# Reading a nanobody interface with a response regulator

The target is a response regulator from Nibrella saemangeumensis, or possibly one domain of it: MSSIRNSLIYIVDDHHPDRQLLLYELEKQCTNCHIIGFVSGSSLFSILQDTSRHRLPNLILLSLHMQGVDGPAILDFIKTNPVFRRIPVIIMAHRASPEEVMLSYDKGSTAFMNKPQSAAQAETMVAVINHYWLDVAELPMGYK

The starting binder is a nanobody of 112 residues: EVQLVESGGGLVQAGGSLRLSCVASGITVSTNILAWYRQPPGNERDWVATIYKERINYADSVKGRFTVSRDNAKNTLYLQMNSLEPEDTATYYCWDEMNNIWGQGTLVTVSS

A model of the two together, with the target as the first chain:
């Protein structure tokens, strides 16, 4: 039964319109999801490292290009930490060079997706995420 | 117990250079996410640069003029500032992003 999924999803993106588009579409399509948006690496690290929190996200959607700490740095931090490394991370970008895509997978990204450029593209992409990552796939327990 | 101590600020004429230092304790500069920020008088803190392992990113306003480096043996982060302009006048802060720890800052004044 897939109804037991109370998924916790993090969206990490400093670009407000991109972050809100995904948040809206995920909330619309996934009734058993709790979604938290982060505007920066520092806000994400603060939550992940909070020793009073035991819940980890089941999935992270991470923008490749961000000011300050960028997507590749955040990905490396997550994947080199023995507690956080099990969290699936999907990297997202409007445009990425082949080298950037290769680096993301080398650093342990679970997938690499283009950011949607329209509501219709967002709907399709979230349907894929919801069906595969949040229903079909067996994800690690979201606990420390 | 994490501490960051900046130094090297001072008064310099436009076109000049300064090197700022940030000595860290309680963390390892080679593996931590560290940044330089600056706060111009009467303004908010602005991002300057971030270093994590081999990755260094700069704000557009300083790219080509400022260089971040570190000395792992001294556990120290550096900011080399060249071609300084009056608009670079600010208190410069070192920041440990992973622990959310700021240094006390070092004042840089660039006179015209």

The site on the target combines helices, carrying Ser42, Phe45, Pro72, Ala73, Asp76, Phe77 and Lys107, with a loop running from Met66 to Asp70. The nanobody meets it mainly through its binding loops CDR2 and CDR3. Residues are numbered sequentially along each chain, without an antibody numbering scheme.

Every structure and every verdict on binding here comes from computation, not measurement. Each mutant is made from, and compared with, the best design so far, called the working design.

## Tyr52Asn

Does Tyr52Asn leave the nanobody's affinity intact?

Result: No, predicted affinity drops. In CDR2, Tyr52 rests against target Ala73 and Asp76 and hydrogen-bonds to Asp76. Asparagine can form hydrogen bonds but probably lacks the reach and surface of the ring. The mutant has no reliable modelled pose, so its contacts are unknown.

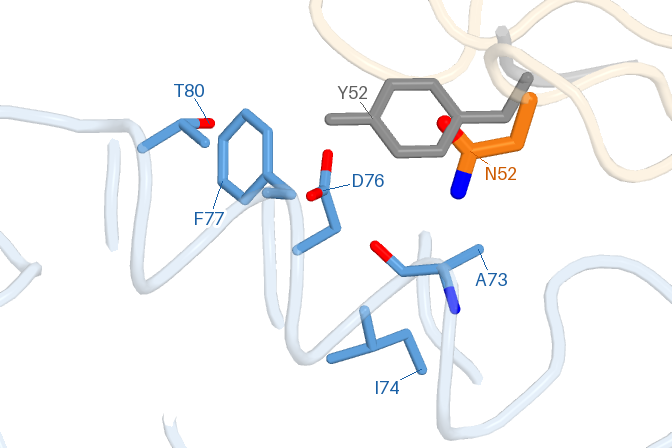
Tyr52Asn laid onto the earlier pose, with the old side chain gray, the new one orange, and target residues including Ala73, Asp76 and Phe77 blue. Each close-up shows one of several predicted models, with close polar atoms joined by dashes; the discussion ignores those that don't recur across predictions.

## Tyr52Phe

Does the Tyr52Phe mutant show enhanced affinity over the working design?

Result: No, computed affinity is diminished. Phenylalanine keeps the ring but lacks the hydroxyl, and the binder can no longer be placed with confidence. This suggests that the hydrogen bond to target Asp76 matters in the starting design.

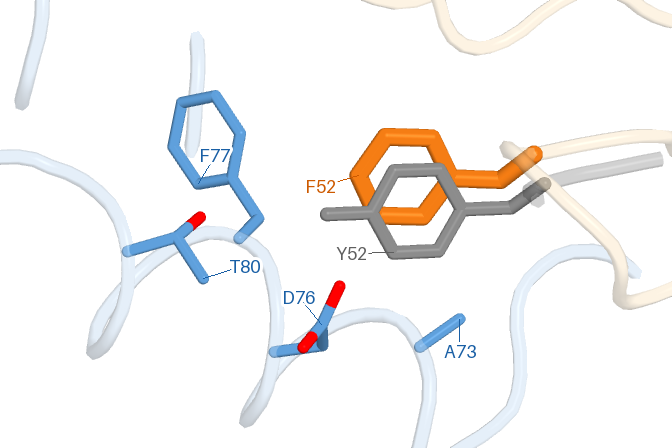
Tyr52Phe beside target Ala73, Asp76, Phe77 and Thr80.

## Tyr52Ser

Where does Tyr52Ser belong: stronger binder, weaker binder, or no change?

Result: Weaker binder, as predicted, with an uncertain pose. Serine offers a hydroxyl on a much shorter side chain. Together with the phenylalanine mutant, this implies that the surface at target Ala73 and Asp76 favors ring and hydroxyl together.

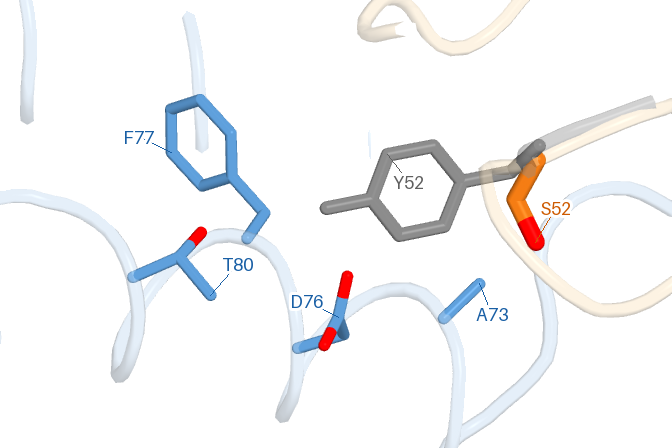
Tyr52Ser with target Ala73, Asp76, Phe77 and Thr80.

## Asn57Asp

With Asn57Asp, is binding to the target tightened or loosened?

Result: Loosened, by the look of the prediction. Asn57 in CDR2 hydrogen-bonds to target Asp70. No dependable pose emerges for the mutant, but aspartate removes a hydrogen-bond donor and would bring two negative charges together, a plausible cause.

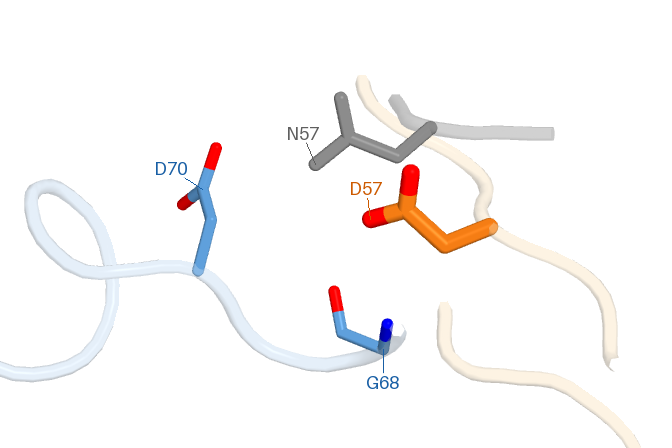
Asn57Asp near target Gly68 and Asp70.

## Tyr52Leu

Would you expect Tyr52Leu to improve, impair, or maintain binding?

Result: It likely impairs modelled binding, and the pose is unresolved. Leucine is hydrophobic, but has neither a flat ring to lay on target Ala73 nor a donor for Asp76. Hydrophobic bulk alone appears insufficient, and Tyr52 stays.

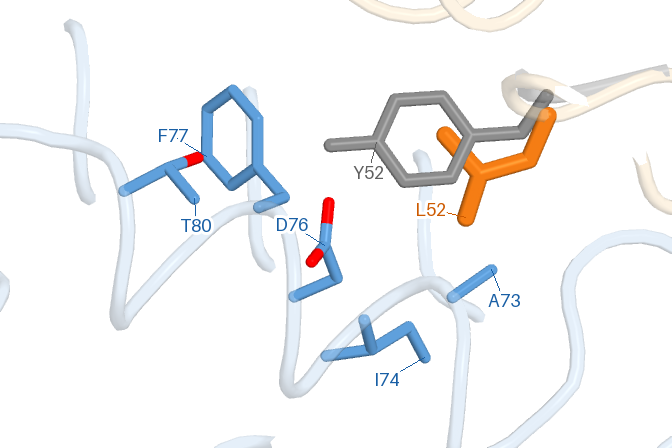
Tyr52Leu overlaid on the earlier pose, with target Ala73, Asp76 and Phe77.

## Glu54Asp

Does affinity survive Glu54Asp intact?

Result: No, computed affinity drops. Glu54 in CDR2 forms a salt bridge with target Lys107. Aspartate keeps the charge but is one carbon shorter, so it may reach the lysine less easily. There is no trustworthy pose to confirm this.

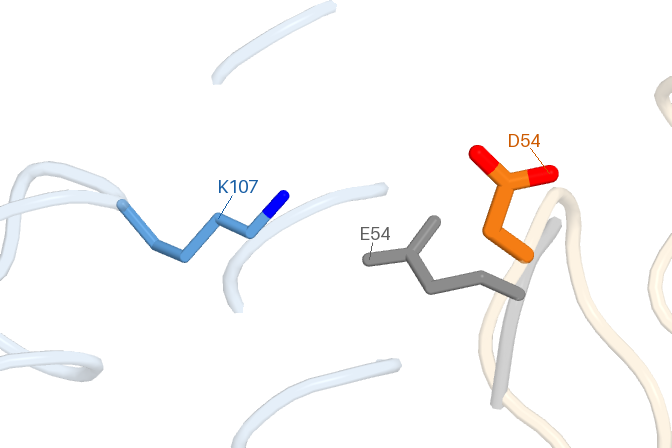
Glu54Asp and target Lys107.

## Thr50Leu

Does Thr50Leu enhance affinity over the working design?

Result: No, predicted affinity is diminished. Thr50 in CDR2 sits against Gly68 and Val69 of the target loop. The larger leucine may crowd this close approach, though the mutant's placement is too uncertain to tell.

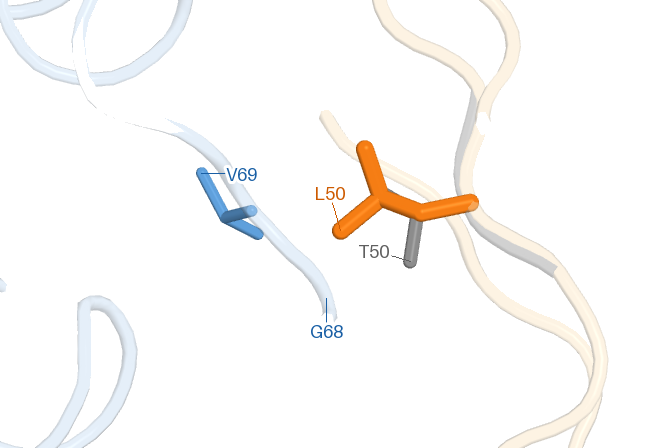
Thr50Leu laid onto the earlier pose, beside target Gly68 and Val69.

## Lys53Leu

Which bin fits Lys53Leu: stronger binder, weaker binder, or no change?

Result: Weaker binder, in the prediction, with no settled pose. Lys53 in CDR2 makes a salt bridge with target Asp76. Uncharged leucine cannot replace that pairing, which probably explains the loss. The starting sequence remains the working design.

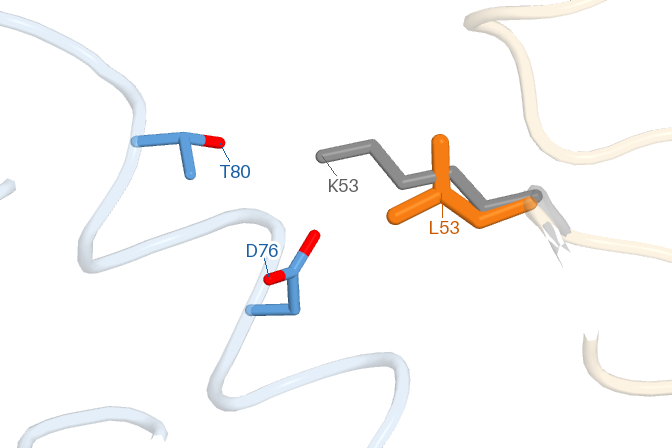
Lys53Leu overlaid on the earlier pose, with target Asp76 and Thr80.

## Met98Tyr

Does Met98Tyr tighten or loosen binding?

Result: It tightens binding, by the look of the model. In CDR3, Met98 touches only target Phe77. Tyr98 lies against target Phe45, Gln49, Phe77 and Phe84, and its backbone hydrogen-bonds to Gln49. Binder Tyr52 also gains contact with Phe77. A broad aromatic ring seems to fill this phenylalanine-rich patch better than a slender, flexible methionine. Met98Tyr is carried forward.

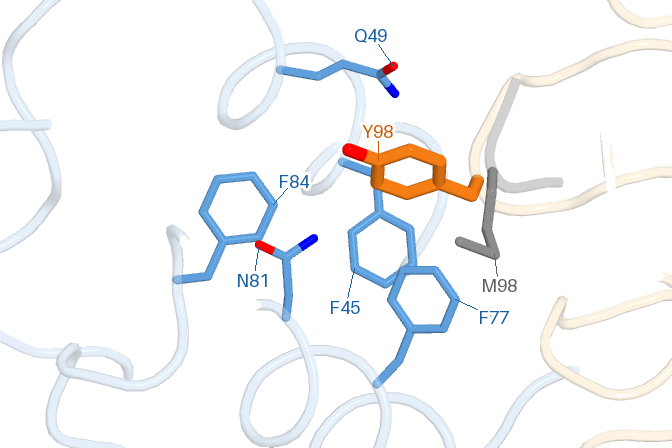
Met98Tyr among target Phe45, Gln49, Phe77 and Phe84.

## Arg55Tyr

Is Arg55Tyr likely to improve, impair, or maintain binding?

Result: It likely improves predicted binding. Arg55 in CDR2 forms a salt bridge with target Asp70 and touches Pro72. Tyrosine gives up the bridge but spreads across target Pro72, Ala73 and Asp76, suggesting that covering this helix is worth more than the charge pair.

Other contacts shift too. Binder Asn57 trades its hydrogen bond to target Asp70 for one to the Met66 backbone. Binder Glu54 recovers its bridge to target Lys107, and binder Tyr98 adds a hydrogen bond to Gln49, while Ile33 in CDR1 loses a contact with target Phe77. Arg55Tyr joins Met98Tyr in the working design.

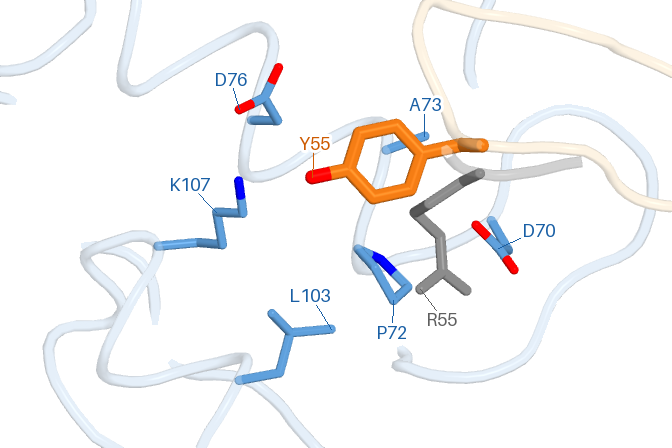
Arg55Tyr with target Asp70, Pro72, Ala73, Asp76 and Lys107.

## Lys53Gly

Does Lys53Gly leave affinity intact?

Result: No, predicted affinity drops sharply, and no reliable pose remains. Glycine removes the side chain that pairs with target Asp76. It may also make CDR2 more flexible, unsettling neighboring contacts. Lys53 is retained.

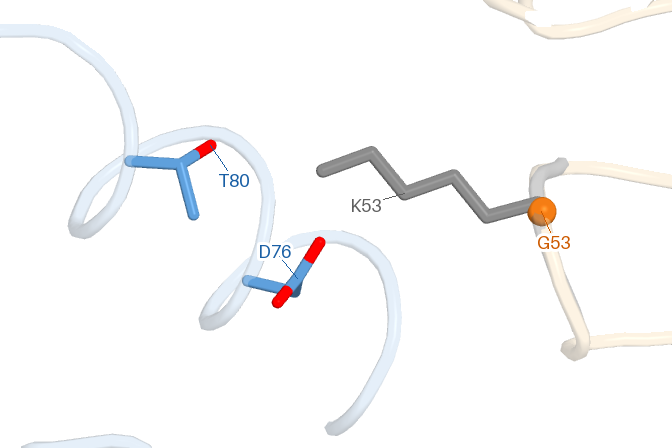
Lys53Gly laid onto the earlier pose, near target Asp76 and Thr80.

## Thr50Asp

Does the Thr50Asp mutant show enhanced affinity over the working design?

Result: No, computed affinity is greatly diminished. The pose is uncertain, but aspartate would put a charge against target Gly68 and Val69, which offer no positive partner. Since leucine also fares worse here, the position seems to favor a small, neutral side chain. Thr50 stays.

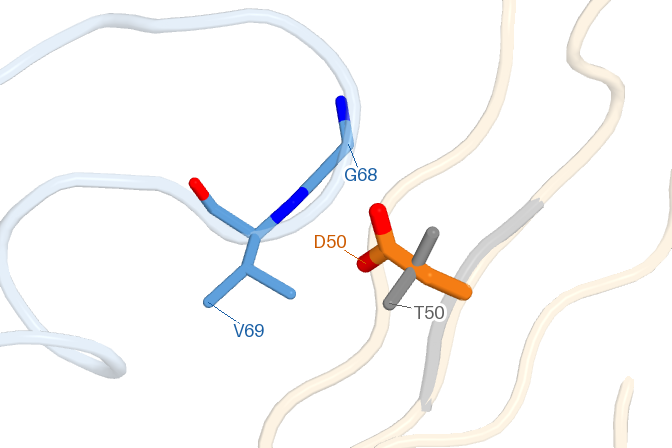
Thr50Asp overlaid on the earlier pose, with target Gly68 and Val69.

## Lys53Arg

How would you sort Lys53Arg: stronger binder, weaker binder, or no change?

Result: Weaker binder, as modelled. Arginine keeps the positive charge, yet loses the bridge to target Asp76 and finds no lasting partner. Binder Glu54 leaves target Lys107 and lies near the like-charged Asp76. Binder Thr50 and Tyr52 lose their contacts with target Val69 and Ala73, respectively, although Glu97 in CDR3 gains a hydrogen bond to target Ser42. Lysine's shape apparently matters along with its charge, and it is kept.

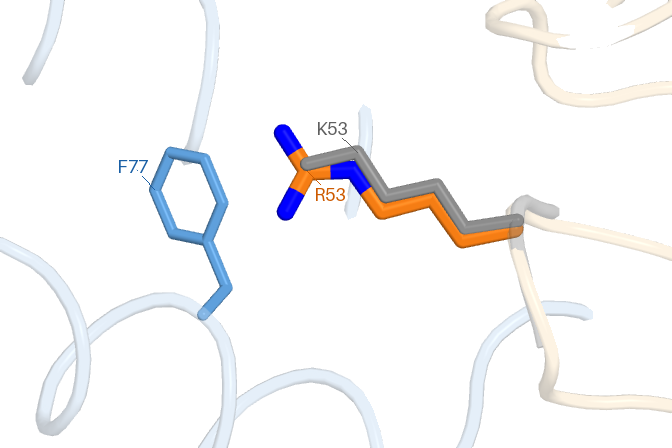
Lys53Arg with target Phe77, the old binder laid onto the new pose.

## Trp95His

With Trp95His, is binding tightened or loosened?

Result: Tightened, and by a large margin in the prediction. Trp95 in CDR3 leans on target Ser42, whereas histidine makes no persistent target contact. Elsewhere, binder Ile33 regains target Phe77, and binder Thr50 gains a hydrogen bond to the Gly68 backbone.

Against this, binder Glu97 loses its packing on target Ser42 and its bond to that residue's backbone. Binder Tyr98 loses its added hydrogen bond to Gln49, and binder Glu54 comes close to Asp76. These mixed shifts do not explain so large a gain, though removing a bulky ring may let the nanobody settle better. Trp95His is carried forward.

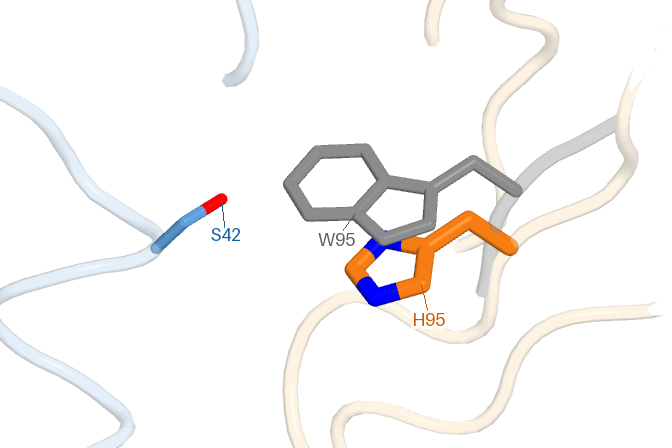
Trp95His and target Ser42.

## Tyr55Phe

Would you estimate that Tyr55Phe improves, impairs, or maintains binding?

Result: It likely maintains computed binding. In the working design, Tyr55 covers target Pro72, Ala73 and Asp76 and now hydrogen-bonds to Asp76. Phenylalanine keeps that packing and also touches target Lys107. Binder Tyr52 takes up a hydrogen bond to Asp76, and binder Glu54 is no longer close to that aspartate. The ring thus appears to matter more than the hydroxyl. With no clear gain, Tyr55 stays.

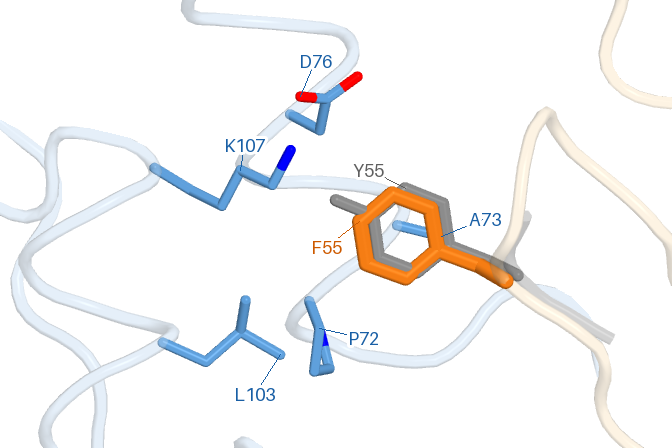
Tyr55Phe beside target Pro72, Ala73, Asp76 and Lys107.

## Tyr55Arg

Does Tyr55Arg leave the binder's affinity intact?

Result: No, predicted affinity drops steeply. Arginine restores the salt bridge to target Asp70 and touches Pro72 and Ala73, but loses contact with Asp76. Binder Tyr52 and Asn57 regain hydrogen bonds to Asp76 and Asp70, respectively, and binder Glu54 moves clear of Asp76. However, binder Thr50 and Asn57 lose their bonds to the backbone of target Gly68 and Met66. The reversal supports the inference that an aromatic ring suits this position, and Tyr55 is kept.

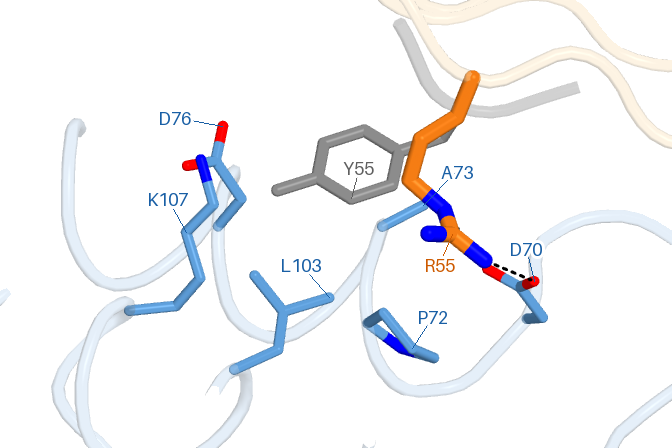
Tyr55Arg with target Asp70, Pro72, Ala73 and Asp76.

## Arg55Tyr/Trp95His/Met98Tyr

The best design overall carries Arg55Tyr/Trp95His/Met98Tyr. Its interface is modelled with confidence, and its predicted binding is far better than that of the start.

Its sequence is: EVQLVESGGGLVQAGGSLRLSCVASGITVSTNILAWYRQPPGNERDWVATIYKEYINYADSVKGRFTVSRDNAKNTLYLQMNSLEPEDTATYYCHDEYNNIWGQGTLVTVSS

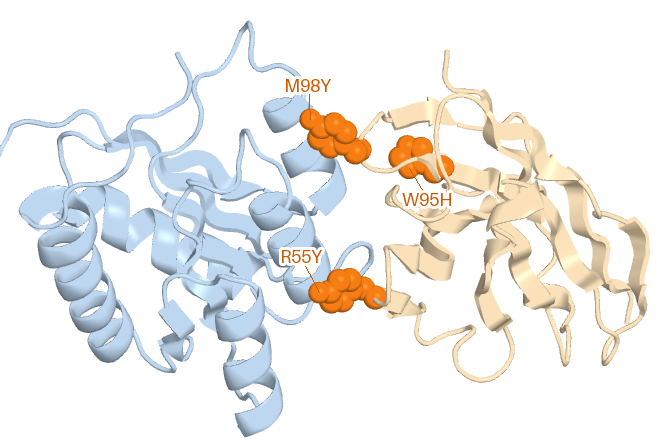
The whole final complex, with the target pale blue, the binder pale orange, and the side chains of Arg55Tyr/Trp95His/Met98Tyr as orange spheres.

## What this target wants from a binder

The predictions favor aromatic side chains on the target's helices. Tyrosine at binder position 98 suits the patch formed by target Phe45, Phe77 and Phe84, and either tyrosine or phenylalanine at 55 covers Pro72, Ala73 and Asp76. At 52, tyrosine is preferred to every replacement tried in the starting design.

They also favor particular polar residues in CDR2: Lys53 for target Asp76, Glu54 for target Lys107, and neutral Thr50 and Asn57 for the backbone of the target loop. At binder position 95, histidine is preferred to tryptophan despite having no steady contact of its own.

The predictions argue against aspartate at binder positions 50 and 57, leucine at 50, arginine at 55, and removing the charge at 53. Even conservative changes need care, since Tyr52Phe, Lys53Arg and Glu54Asp each weaken computed binding.